# Substitutions in a minibinder against a Planctomycetia protein

The target is a carboxypeptidase regulatory-like domain-containing protein from Planctomycetia.

Target sequence: MRIFVWLCLWFVVGCSDGRPELVEATGRVQQQGQAVTAGSIAFHPDTANAFRGDVPTSQLQLDGSFLMQTYPWGEGVSVGRYVVTLSSQLAGRLGLPEYANPEQSPLRVEVGAEGLRGHVIELPRSGSAGQSGGRVR

Starting binder sequence: NIEIEIKIEILEIIEEILTIIRNILPKILFRLKRLASEGGSEYKYKIKIVKKILDILEKIHLKVVEEIEKLEKELEKLNQ

A model of the two together, with the target as the first chain:
């Protein structure tokens, strides 16, 4: 009898709507002190993360700021480790095309239960052809 | 030069509008994806359209940023 009750509890937990617990993840993207705008970023969850169902994203605002969102659940990201990518068009414009590929991007963030607030993603200077196009507002 | 300054101001307004639209469309896209998962096959085509619109808007926005940077360099040159 008690084993069946425990199995039902496991089944009920597994049948939840799958909503992840989300924590704040905000900050800015910049390159050599200049805001990076007009593109987007994605946080690709590590395979060890408890929630890997959706890739959090944010459009970059006019000041280079991001507010990560995990659609359709809401603002924020689940606790875990992430590889950060730039949208492919933005990465290309900045001369950092490898930053668009989650298997090649060197950008890493770890999001704890406290979340990320004011986190700065600093992009390297690209080669001679790829200078930052961001604007500070 | 006042003409260049006016062009920059117009492009900055266009940037603001693009940013607003590009913050809204992902929310619509996720609602469409949810509707499609509930059995609405007609939403799959709408998803494709919204994804294409987002791609085009990013291209336009990056071009607007590039043009603003070019005009700012021209204005700086004239004000030496």
């Amino acid at each position: 009898m008690r084993i069946f009750v425990w199995l039902c509890l496991w089944f009920v937990v597994g049948c939840s709507d799958g909503r992840p617990e989300l924590v704040e993840a905000t900050g800015r993207v910049q390159q050599q002190g200049q805001a990076v705008t007009a593109g987007s970023i994605a946080f690709h969850p590590d395979t060890a993360n408890a929630f890997r169902g959706d890739v959090p994203t944010s459009q970059l605002q006019l000041d280079g700021s991001f507010l990560m969102q995990t659609y359709p659940w809401g603002e924020g990201v689940s606790v875990g480790r992430y590889v950060v990518t730039l949208s492919s068009q933005l990465a290309g414009r900045l001369g950092l095309p490898e930053y668009a590929n989650p298997e090649q991007s060197p950008l890493r963030v770890e999001v704890g239960a406290e979340g990320l607030r004011g986190h700065v993603i600093e992009l390297p200077r690209s080669g001679s052809a790829g200078q930052s196009g961001g604007r500070v507002r | 030069n006042i003409e260049i300054e006016i062009k920059i101001e117009i492009l900055e307004i266009i940037e603001e509008i693009l940013t607003i639209i590009r913050n809204i469309l992902p929310k619509i896209l996720f609602r469409l994806k949810r509707l499609a998962s509930e059995g609405g096959s007609e939403y799959k085509y709408k998803i494709k359209i919204v994804k294409k619109i987002l791609d085009i808007l990013e291209k336009i926005h990056l071009k607007v940023v590039e043009e603003i940077e070019k005009l700012e360099k021209e204005l700086e040159k004239l004000n030496q």

All structures and outcomes below are computational predictions, and none is a laboratory measurement.

## Design 1: Glu58Thr/Lys59Asn

Glu58Thr/Lys59Asn greatly reduces predicted binding relative to the starting binder, which remains the template. In the template's second helix, Glu58 rests against target Gly39 and hydrogen-bonds to target Ser87, while Lys59 lies against target Gln89. Both replacements are shorter and may not reach these partners, but the variant has no reliable pose, and their effects cannot be separated.

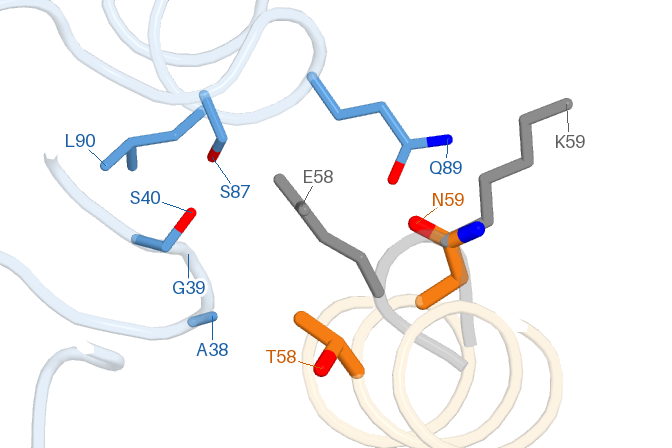
Glu58Thr/Lys59Asn near target Gly39, Ser87 and Gln89, with old side chains in gray, new ones in orange and target residues in blue. Only one of the repeated predictions is pictured each time, with dashes for its possible hydrogen bonds; only those that persist from model to model count as bonds in the text.

## Design 2: Phe30Met/Glu58Arg

Phe30Met/Glu58Arg is predicted to weaken binding sharply and is not kept. Phe30, in the binder's first helix, originally covers target Tyr71 and Pro72. Methionine stays hydrophobic, whereas arginine at 58 replaces a hydrogen-bond acceptor with a longer, positively charged donor. That seems the more disruptive change, although no dependable pose is available to support the idea.

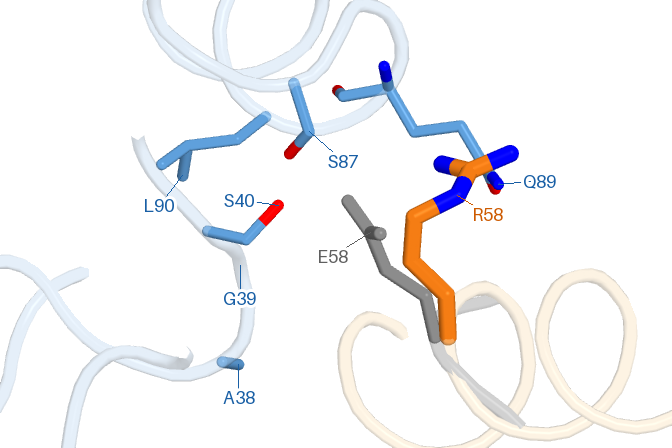
Glu58Arg, superimposed on the template's pose, near target Gly39, Ser40 and Ser87.

## Design 3: Asn1Ser/Lys33His/Lys59Met

With Asn1Ser/Lys33His/Lys59Met, predicted binding is improved, and this design becomes the template. Lys33 had no stable partner, but His33 lies against target Tyr71 and Pro72, rings that suit a flat imidazole. Met59 keeps the contact with target Gln89, and binder position 1 stays out of the interface.

Nearby, binder Leu29 gains a contact with target Tyr71, and binder Phe30 with target Gly74. Binder Glu16 loses target Leu62, and binder Arg22 now bonds to target Gln59 through its backbone. His33 is a plausible source of the gain, but it is not tested alone.

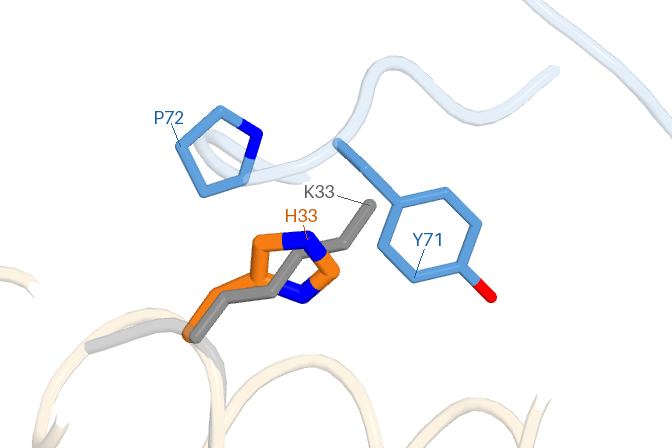
Lys33His beside target Tyr71 and Pro72, with the previous binder superimposed on the new pose.

## Design 4: Glu58Phe

Glu58Phe on its own causes a large drop in predicted binding, so the template stands. There, Glu58 touches target Gly39 and hydrogen-bonds to both target Ser40 and Ser87. A bulky phenyl ring cannot replace those bonds to the serines, which probably explains why no convincing complex is modelled.

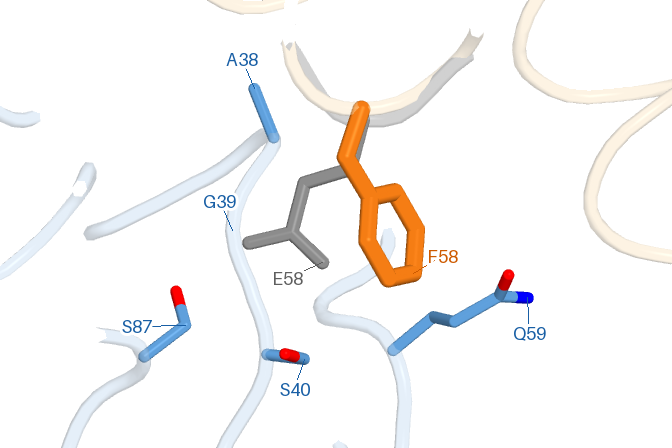
Glu58Phe, superimposed on the template's pose, near target Gly39, Ser40 and Ser87.

## Design 5: Leu62Tyr

Leu62Tyr is predicted to weaken binding and is set aside. From the second helix, binder Leu62 nestles among target Ala38, Gly39, Gln89, Leu90 and Arg93, whereas tyrosine retains only Arg93. Binder Arg22 also trades its hydrogen bond to the backbone of target Ala38 for one to Gly39. The site appears to fit a branched aliphatic side chain better than a long, rigid phenol.

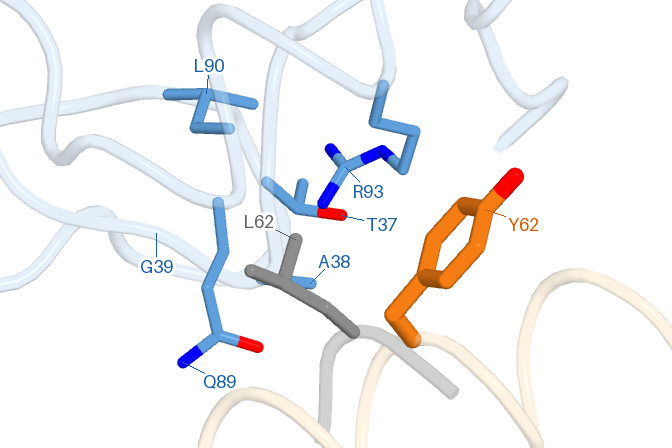
Leu62Tyr among target Ala38, Gly39, Gln89, Leu90 and Arg93.

## Design 6: Glu69Asp

Glu69Asp leaves predicted binding essentially unchanged, and the template keeps its glutamate. The shorter acid, late in the second helix, still forms a salt bridge with target Arg93. Binder Glu12 no longer rests on target Arg137, and binder Glu72 loses its salt bridge to target Arg135, suggesting that these two contacts contribute little.

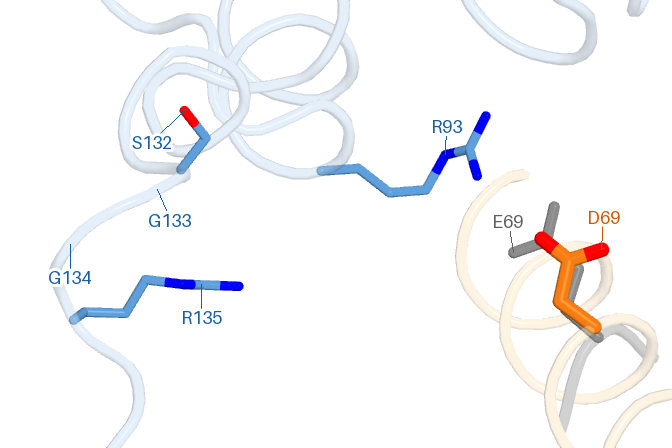
Glu69Asp near target Arg93 and Arg135.

## Design 7: Glu12Arg/His33Val/Val65Leu

For Glu12Arg/His33Val/Val65Leu, predicted binding is greatly reduced, and none of the three is retained. The variant cannot be placed reliably, so any explanation rests on the template. Arginine at 12 reverses a charge that paired with target Arg135 and Arg137. Valine at 33 removes the ring lying on target Tyr71 and Pro72. Leucine enlarges position 65, which only grazed target Thr37, Ala38, Arg93 and Arg135. Any of these could contribute.

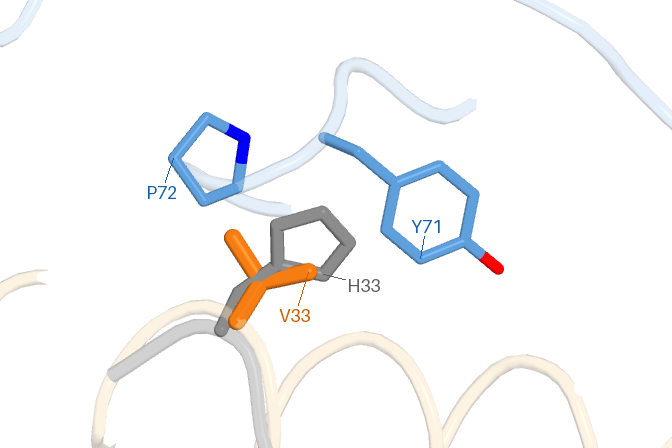
His33Val, superimposed on the template's pose, beside target Tyr71 and Pro72.

## Design 8: Phe30Met/Met59Lys

Phe30Met/Met59Lys makes no appreciable difference to predicted binding, and the template is unaltered. Met30 keeps phenylalanine's contacts with target Tyr71, Pro72 and Gly74, but not those with Gln69 and Trp73. Lys59 touches target Gln89 just as methionine does. Tolerance of Met30 here points to Glu58Arg as the likely problem in design 2.

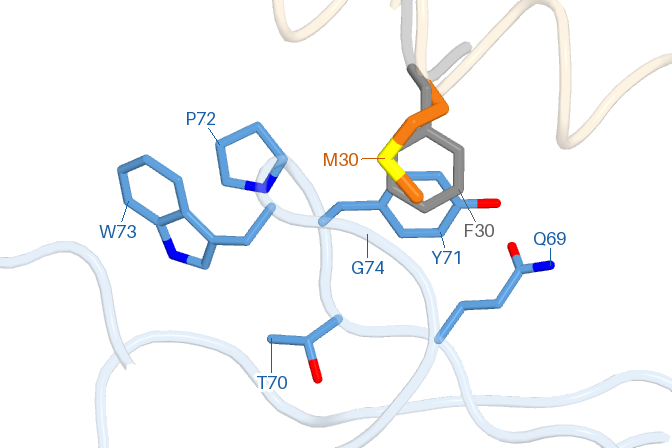
Phe30Met against the target loop from Gln69 to Gly74.

## Design 9: Glu58Asp/Val65Leu/Glu69Ala

Glu58Asp/Val65Leu/Glu69Ala is predicted to weaken binding severely and is discarded. Aspartate at 58 keeps the charge but may be too short to reach target Ser40 and Ser87. Alanine at 69 cannot form the salt bridge to target Arg93, and Leu65 again adds bulk near target Ala38. With three changes and no trustworthy pose, the cause remains uncertain.

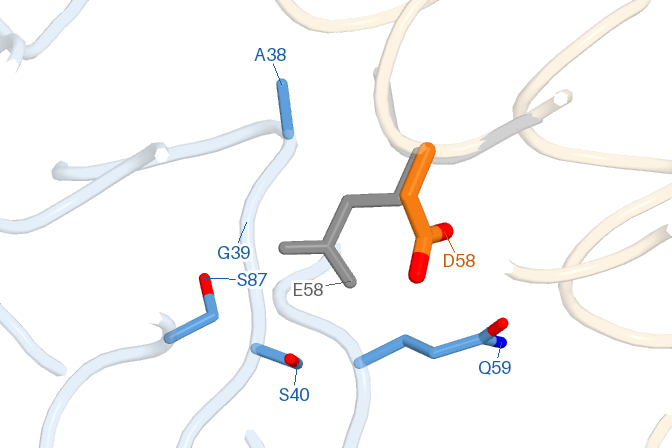
Glu58Asp, superimposed on the template's pose, near target Gly39, Ser40 and Ser87.

## Design 10: Ser37Tyr

Ser37Tyr improves predicted binding and is carried forward into the template. Serine, far along the binder's first helix, made no lasting contact. Tyrosine lies against target Trp73 and hydrogen-bonds to the backbone of target Asp17. This single substitution probably helps because a long aromatic side chain with a polar tip can engage both partners, extending the interface.

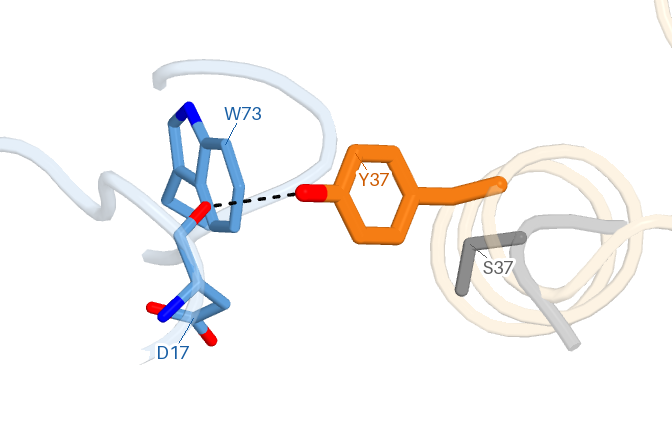
Ser37Tyr beside target Asp17 and Trp73.

## Design 11: Phe30Tyr/Leu54Met/Leu62Arg

With Phe30Tyr/Leu54Met/Leu62Arg, predicted binding is strongly reduced, and the template stays as it is. Tyr30 adds a hydroxyl to a ring that sat against target Gln69, Tyr71, Pro72 and Gly74, while Leu54 had only brushed target Gln59. Arg62 brings a positive charge to the site beside target Leu90 and Arg93. Design 5 makes this change a reasonable suspect, but it is not isolated and the pose is unresolved.

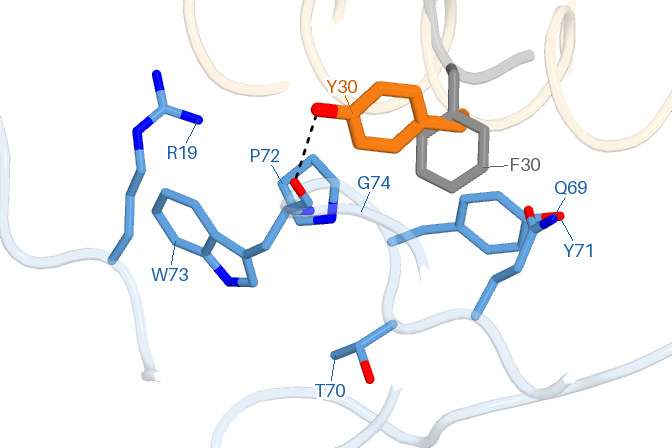
Phe30Tyr near target Gln69, Tyr71, Pro72 and Gly74.

## Design 12: Pro26Ser/Phe30Met

Pro26Ser/Phe30Met is predicted to strengthen binding, and both substitutions enter the template. Local contacts do not explain the gain: Ser26, like proline, only skims target Gln59, Gln69 and Tyr71, and Met30 has the same partners as phenylalanine. The new contacts lie elsewhere on the first helix, where Glu16 regains target Leu62, Asn23 hydrogen-bonds to target Gln59, and Arg34 forms a salt bridge with target Asp17. Removing a mid-helix proline may let the helix settle better, although Ser26 is not tested without Met30.

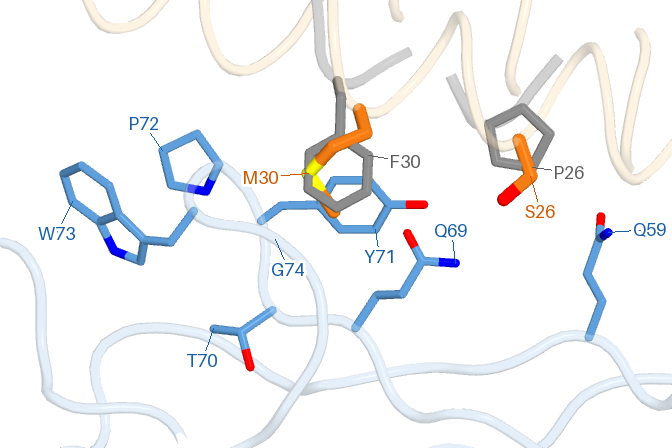
Pro26Ser/Phe30Met near target Gln59, Gln69, Tyr71 and Pro72.

## Design 13: Glu12Arg/Glu16Asp/Tyr37His

After Glu12Arg/Glu16Asp/Tyr37His, predicted binding is about the same, and the changes are not adopted. Binder position 12 has no stable partner before or after, and the shorter Asp16 hardly reaches target Leu62. His37 keeps tyrosine's contact with target Pro72 but loses Trp73 and the hydrogen bond to Asp17. Those interactions thus seem dispensable in this background, provided perhaps that a ring remains at 37.

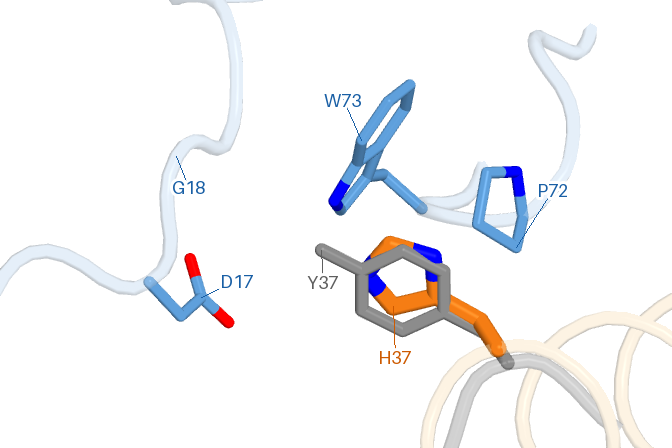
Tyr37His near target Asp17, Pro72 and Trp73.

## Design 14: Glu69Gly

Glu69Gly has no clear effect on predicted binding and is not carried forward. Removing the side chain eliminates the salt bridge to target Arg93, and the distant one between binder Arg34 and target Asp17 also disappears. Neither appears essential, possibly because water competes well for exposed charges. Glu69Ala is therefore an unlikely main cause of the loss in design 9.

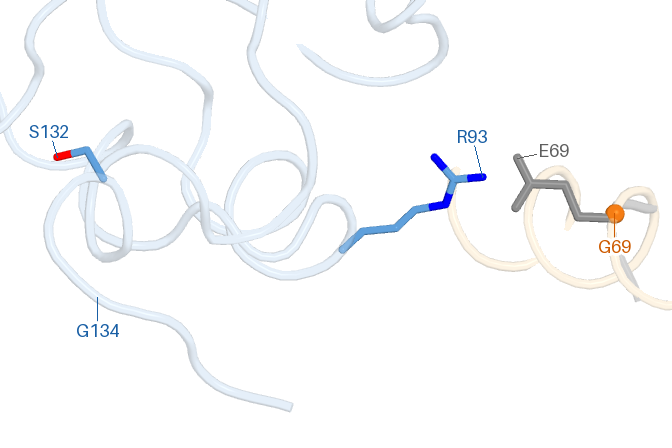
Glu69Gly near target Arg93, Ser132 and Gly134.

## Design 15: Glu15Asp/His33Tyr/Arg34Lys

Glu15Asp/His33Tyr/Arg34Lys leaves predicted binding about level with the template, which is retained. Tyr33 covers target Tyr71 and Pro72 as histidine does, suggesting that either ring serves. Lys34 gives up arginine's salt bridge to target Asp17 and only grazes target Pro72 and Trp73, while Asp15 largely withdraws from target Leu62. The lost contacts appear to be secondary.

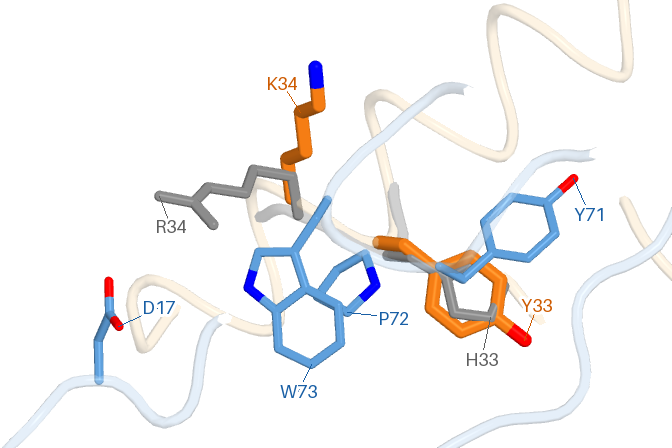
His33Tyr/Arg34Lys near target Asp17, Tyr71, Pro72 and Trp73.

## Design 16: Glu69Arg

With Glu69Arg, predicted binding is effectively unchanged, and the template is kept. Arginine loses the salt bridge to target Arg93 and makes only glancing contact with target Leu94. Binder Glu66 pairs with Arg93 instead, which may offset the charge reversal, while binder Arg34 again parts from target Asp17. Together with the aspartate and glycine variants, this suggests that position 69 needs no particular charge.

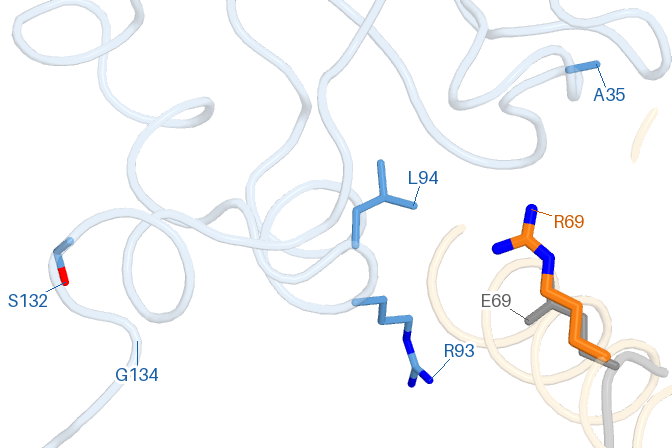
Glu69Arg near target Arg93 and Leu94.

## Final design and target preferences

Design 12 is the best overall, with a confidently modelled interface and much stronger predicted binding than the starting binder. It carries Asn1Ser/Pro26Ser/Phe30Met/Lys33His/Ser37Tyr/Lys59Met.

Final binder sequence: SIEIEIKIEILEIIEEILTIIRNILSKILMRLHRLAYEGGSEYKYKIKIVKKILDILEMIHLKVVEEIEKLEKELEKLNQ

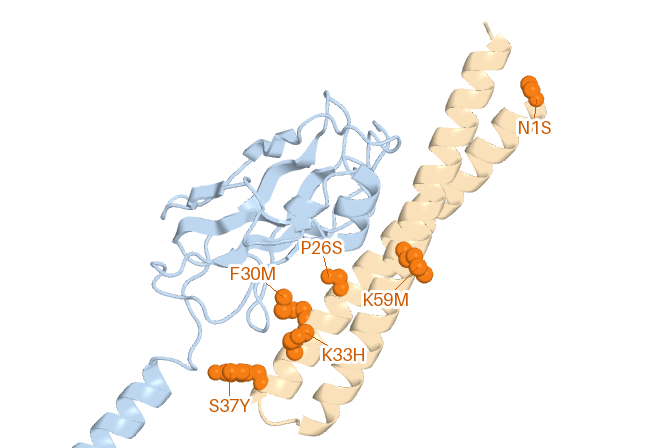
The whole final complex, with the target in pale blue, the binder in pale orange and side chains that differ from the start as orange spheres.

On the binder's second helix, the predictions favor glutamate at 58, which hydrogen-bonds to target Ser87, and leucine at 62, which fits among target Ala38, Gln89, Leu90 and Arg93. Every design that replaces either residue has reduced predicted binding, with Glu58Phe and Leu62Tyr providing the isolated evidence. Val65Leu also merits caution, although it appears only alongside other substitutions.

On the first helix, the predictions favor covering the target loop around Tyr71, Pro72 and Trp73, using methionine or phenylalanine at 30, histidine or tyrosine at 33, and tyrosine or possibly histidine at 37. Serine is preferred to proline at 26, at least together with Met30. Binder Arg22 and Asn23 hydrogen-bond to target Ala38, Gln59 and Gln61, but are never varied.

The salt bridges from binder positions 34 and 69 appear optional. The predictions instead favor preserving Glu58 and Leu62, avoiding bulkier or positively charged replacements there, and placing rings against the target's aromatic loop.